Q: The target is a DUF3562 domain-containing protein from Amycolatopsis, possibly just one domain of it.

Its sequence: MTHHPDMDELATKGEDESFEALASRLIDEYGTERRDDVEAAVAAERRRLDEAEVRSFLPVLVERAVRDRLEQA

The starting minibinder, 73 residues long: SIEKLIEESAKSFAKMLKESGSELFIKVAEEFEKSGKSKKVLDALGNIFNFYQNGFYKRAEEYAKALLEYLKQ

In silico complex, binder last:
Amino acid sequence: MTHHPDMDELATKGEDESFEALASRLIDEYGTERRDDVEAAVAAERRRLDEAEVRSFLPVLVERAVRDRLEQA
Amino acid sequence: SIEKLIEESAKSFAKMLKESGSELFIKVAEEFEKSGKSKKVLDALGNIFNFYQNGFYKRAEEYAKALLEYLKQ
């Protein structure tokens, strides 16, 4: 009898990889001149939100916060 | 609060799943509504969202099936 795959085996990419993809998307959208601003904002919002117990929604929350921050400038 | 923002994001995604026309994803949304703030189900919903955001639709389906099997136990 074949076991069903474990949910962990099916899990998405690691948290760091997800945030690297996010930064790349935002740099493409806001322009390479904003690269340092994007990377700094992503790092800052990750630190701010790091206490969350449910980790899989963090890329969504960080993206929202970073976009708000970049558009205030 | 971070938890409130995660719940709001999850509710929005669950609504999308109920409108998807897929019985599989509709069942996932229904289990989320029954479970409330269960960390396991919230984290799983976030993983499904990440698969969709990155275009991995078949993996999202496989993960959803694994979630529903896990919940039967």

What is the site like?

A: It is largely nonpolar. Binder helices 1 and 3 meet the target around V54, S56, F57 and L61, while helix 4 covers target M7 and L10. All structures and binding outcomes here are computed predictions, not measurements.

Q: If the starting design, our incumbent, acquires L5F+L45R+A66G+E69W, which way does binding move?

A: Probably nowhere; the prediction is flat. Binder F5 trades target L61 for V60 and R64, and W69 rests against target H4, but R45 and G66 only graze target F57 and M7, where their predecessors pack. Gains and losses may cancel, and the incumbent stays.

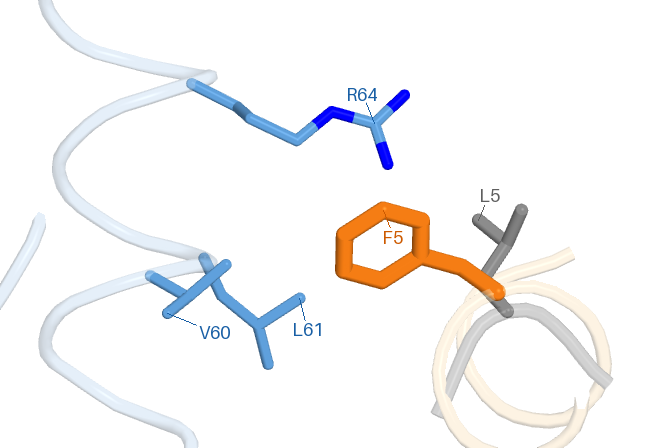
L5F near target V60, L61 and R64, with the old binder overlaid on the new pose, the old side chain gray, the new orange and target residues blue. Only one of the repeated predictions is pictured each time, with dashes for its possible hydrogen bonds; the text counts only contacts that most of the models share.

Q: Does E62M hurt or help binding?

A: Neither, by prediction. Binder E62 only brushes target L10, and methionine finds no lasting partner, so it is not kept.

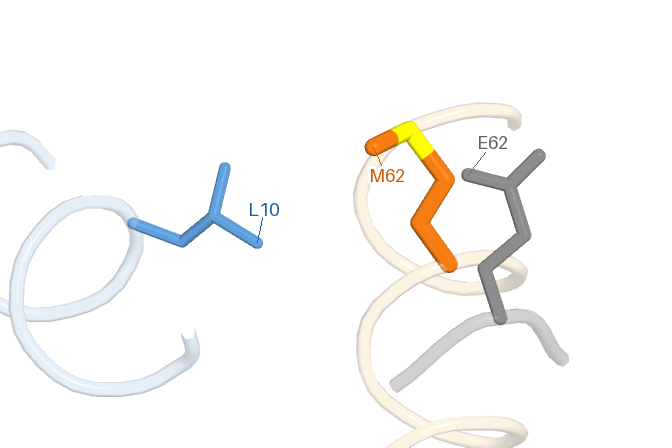
E62M beside target L10.

Q: Does L5Q bring stronger binding?

A: No, modelled binding matches the incumbent, which stands. Glutamine lies against target L61 as leucine does, suggesting this contact tolerates a polar tip.

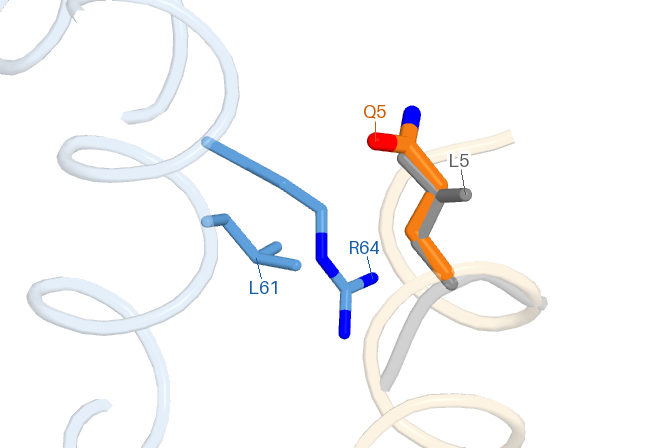
L5Q with target L61 and R64.

Q: Assume A10L+N47I is introduced. Is binding predicted to drop?

A: Yes, it is predicted to drop. In the incumbent, A10 sits against target F57 and N47 against target S56. The variant cannot be placed reliably, and neither mutation can be singled out.

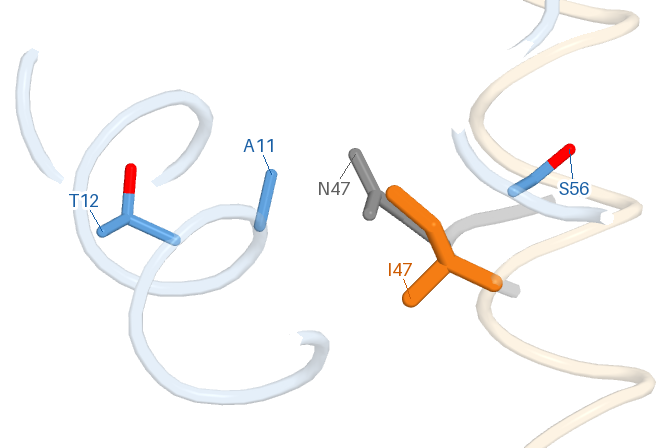
N47I near target A11, T12 and S56.

Q: Does A10F make this a weaker binder?

A: Yes, weaker in the prediction. Alanine's methyl group meets target F57, and a ring may not fit there, though no dependable bound structure confirms this.

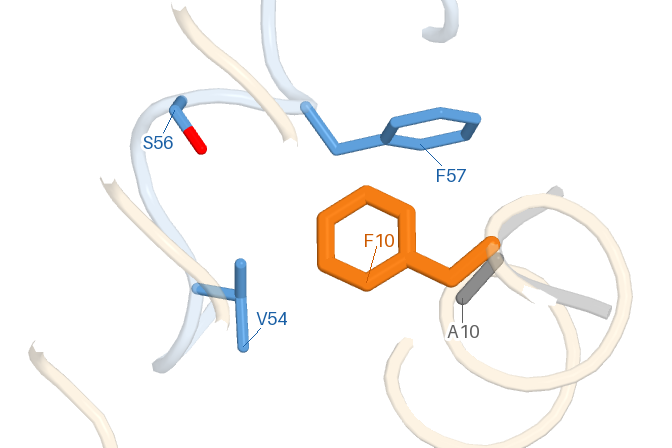
A10F with target V54, S56 and F57.

Q: Should I expect G46N+A66Y to boost binding?

A: No, expect a decline. Binder G46 skims target S56 and F57, and A66 touches target M7. Both mutations add bulk, but the variant's placement is too uncertain to show crowding.

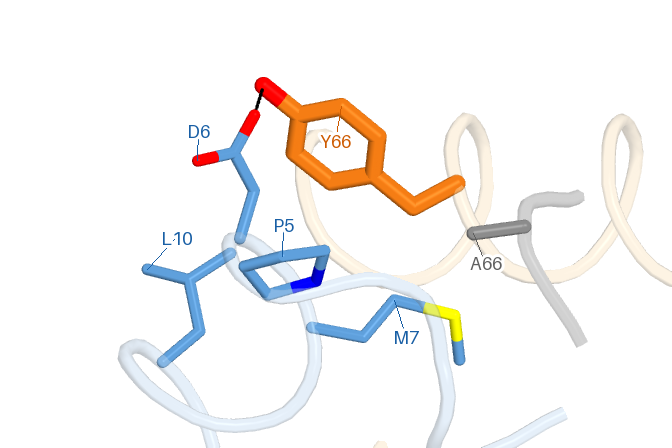
A66Y among target P5, D6, M7 and L10.

Q: Which way does binding move with F49R+A66Y?

A: It is predicted to stay flat, leaving the incumbent in place. Binder R49 retains target V60 and adds F57, while Y66 loses target M7. Since A66Y is tolerated here, G46N is the likelier problem in the previous trial.

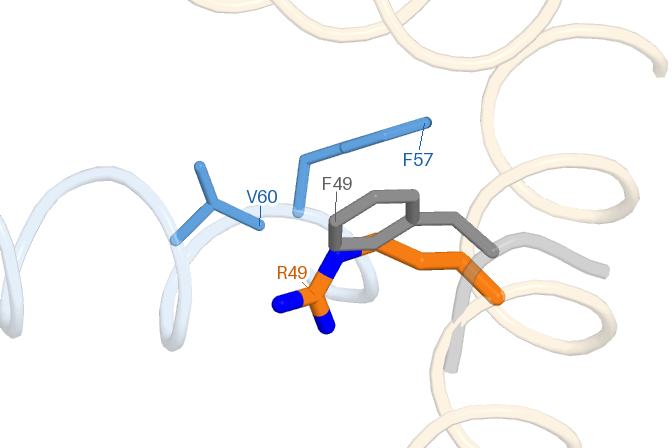
F49R beside target F57 and V60.

Q: Does I2M+A10Q+L42R+Y63H hurt or help?

A: It hurts predicted binding. The original residues cover nonpolar target side chains: I2 on L49, A10 on F57, L42 on V54, and Y63 on M7 and L10. Added polarity may suit these poorly, but the new contacts are unresolved.

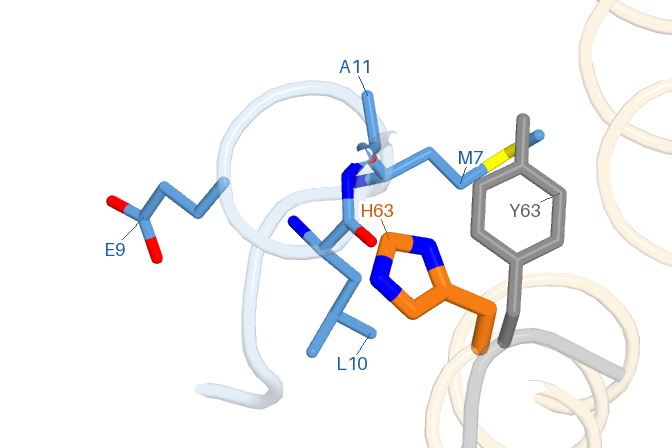
Y63H near target M7, L10 and A11, with the variant overlaid on the earlier design's pose.

Q: Does L42A+F49M+F56A+L67P strengthen binding?

A: No, computed binding weakens. Binder L42, F49 and L67 meet target V54, V60 and M7 respectively, while F56 has no stable partner. Alanine could leave a gap and proline could disrupt helix 4, but there is no trustworthy complex to check.

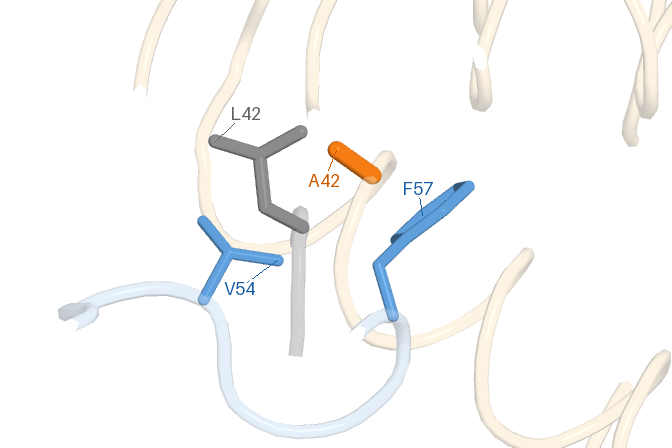
L42A with target V54 and F57.

Q: With D43N, is binding predicted to drop?

A: No, it is predicted to stay level. Asparagine preserves aspartate's hydrogen bonds with target S56 and adds one to the target R55 backbone, so the charge seems dispensable. The incumbent keeps D43.

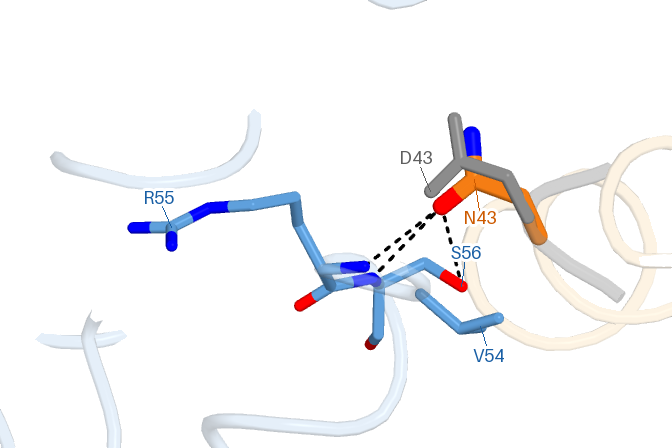
D43N beside target V54, R55 and S56.

Q: Does S12L+S22D+D43N+N47L make a weaker binder?

A: Yes, weaker as modelled, and with no clear placement. Binder S12 and S22 have no regular target contact, and D43N alone is neutral, so suspicion falls on replacing N47 against target S56, without proof.

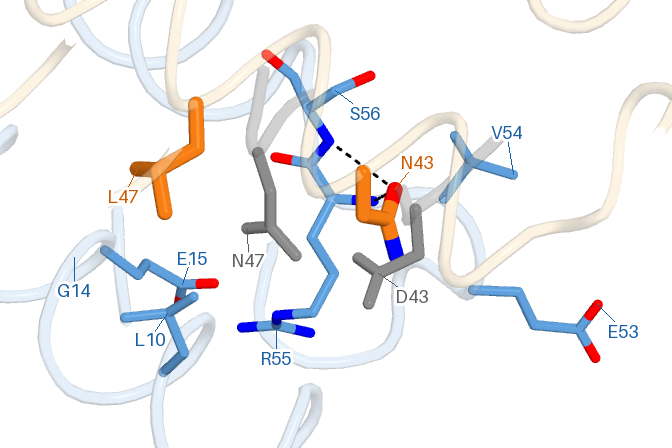
D43N+N47L with target L10, G14, V54, R55 and S56.

Q: Should I expect a boost from A66L?

A: Yes, a boost is predicted, and this becomes the incumbent. Leucine keeps alanine's contact with target M7 and reaches D6, while binder R59 now meets target L10. It plausibly fills space that alanine leaves open and a rigid tyrosine fails to use.

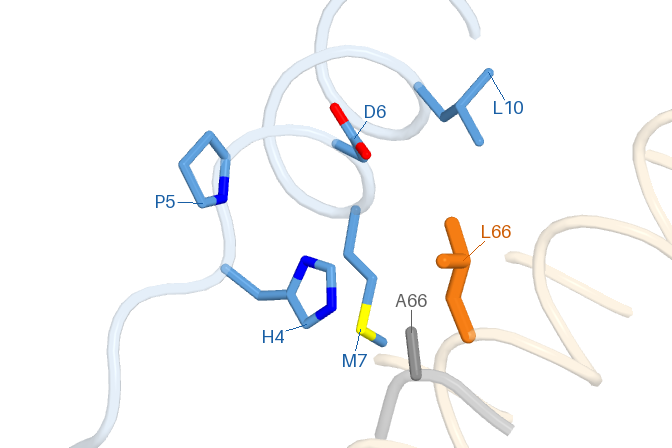
A66L among target H4, P5, D6, M7 and L10.

Q: If the incumbent acquires N47Y, where does binding go?

A: Sharply downward, the prediction says. Binder N47 nestles against target A11 and S56. The variant has no reliable docking, but the isoleucine and leucine variants also fare worse, suggesting a place for a compact polar residue.

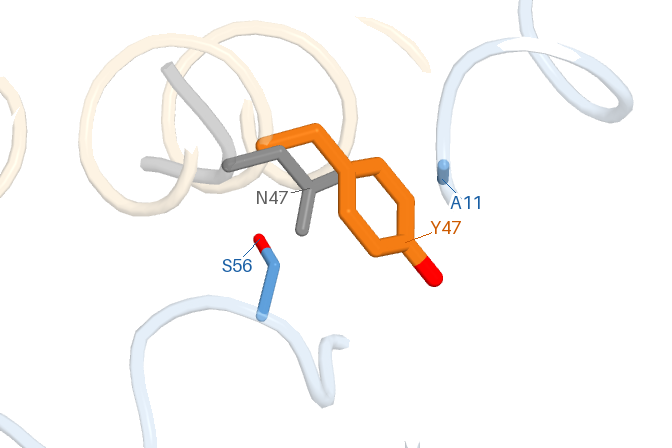
N47Y near target A11 and S56.

Q: Does K39L+N54L+R59D+Y63M hurt or help?

A: It helps predicted binding, and all four carry forward. Binder L39 gives up a salt bridge to target E53, and L54 exchanges hydrogen bonds to target S18 and R25 for packing against E17 and S18. Reversing the charge at binder 59 moves its salt bridge from target E17 to K13. Binder M63 keeps target M7 and L10 and adds A11. The trial cannot apportion credit.

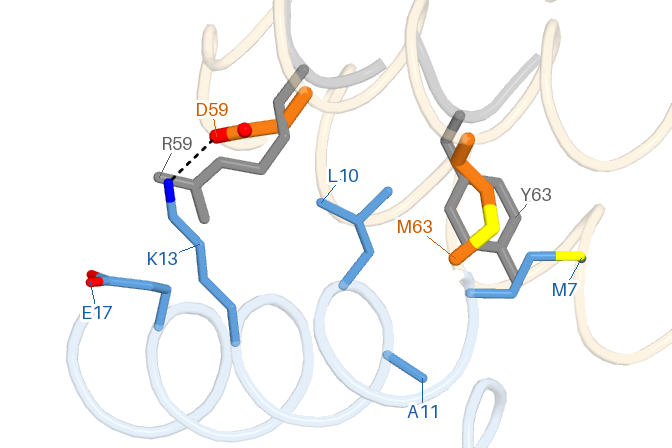
Y63M+R59D with target M7, L10, A11, K13 and E17.

Q: Does L5Q+Y70E bring stronger binding than the incumbent's?

A: Yes, stronger binding is predicted, and both are kept. Binder Q5 holds target L61 but loses R64, E70 grazes target M7 where tyrosine has no firm contact, and binder K40 leaves M7. These contacts do not explain the gain. L5Q alone is neutral, but in an earlier design, so Y70E is not isolated.

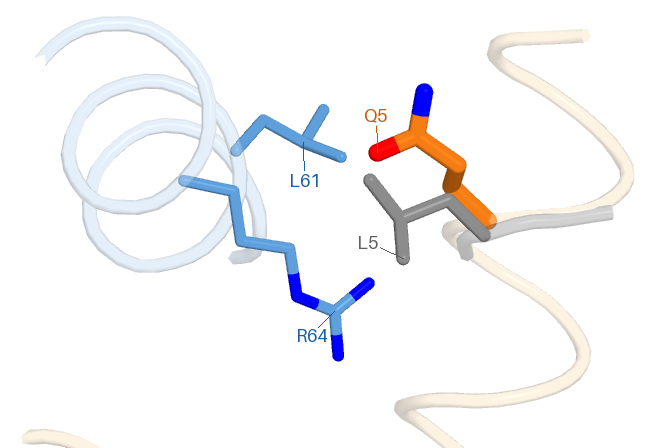
L5Q beside target L61 and R64.

Q: Assume D43N+F51Y+F56D+E70I is introduced. Is binding predicted to drop?

A: Yes, a large drop is predicted. Binder N43 and Y51 add hydrogen bonds to the target backbone, and I70 settles onto target M7. However, binder F56's packing against target K13 and E17 disappears, and both D56 and D59 lie near the negative E17. Repulsion may outweigh the new bonds, though no mutation is isolated.

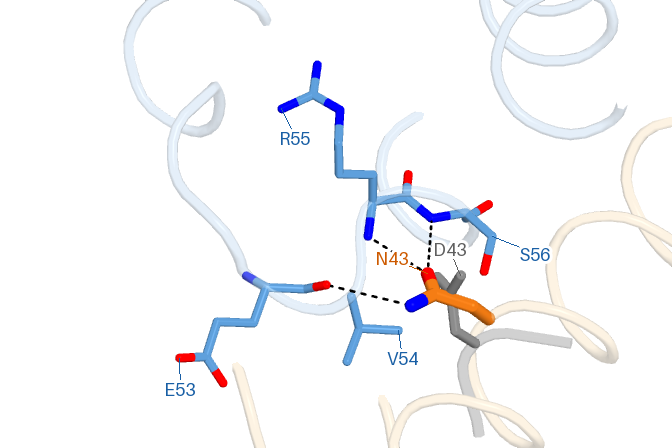
D43N with target E53, V54, R55 and S56.

Q: Which design is best overall?

A: The one carrying L5Q+K39L+N54L+R59D+Y63M+A66L+Y70E, predicted to bind far better than the start, with a confidently modelled interface.

Its sequence: SIEKQIEESAKSFAKMLKESGSELFIKVAEEFEKSGKSLKVLDALGNIFNFYQLGFYKDAEEMAKLLLEELKQ

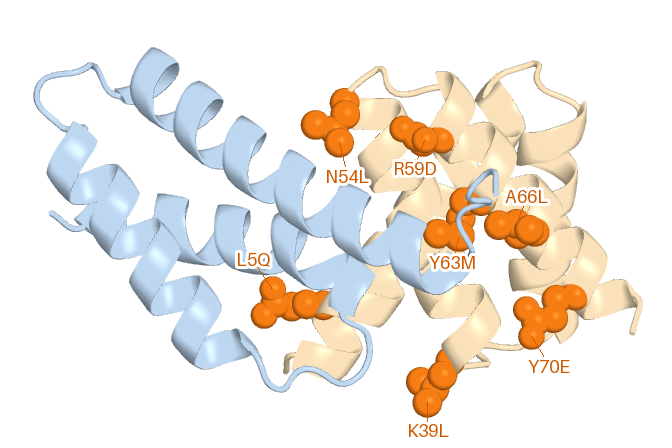
The final complex, with the target pale blue, the binder pale orange and side chains that differ from the start as orange spheres.

Q: What does this target want from a binder?

A: The predictions favor nonpolar cover for target F57 from binder I6, F13, L42 and a small A10. Beside it, they favor polar residues at target S56: binder D43 and N50 for hydrogen bonds, and a compact N47.

Target M7 suits flexible nonpolar side chains at binder 63, 66 and 67, with L66 the only gain shown by a single mutation. Around target K13 and E17, the favored design packs binder F51, L54 and F56 and pairs D59 with K13, although that evidence comes from combined mutations.

The predictions argue against bulk at binder 10 and 47. More tentatively, they discourage enlarging G46, replacing L42, putting proline in helix 4, or adding an acid at binder 56 next to target E17.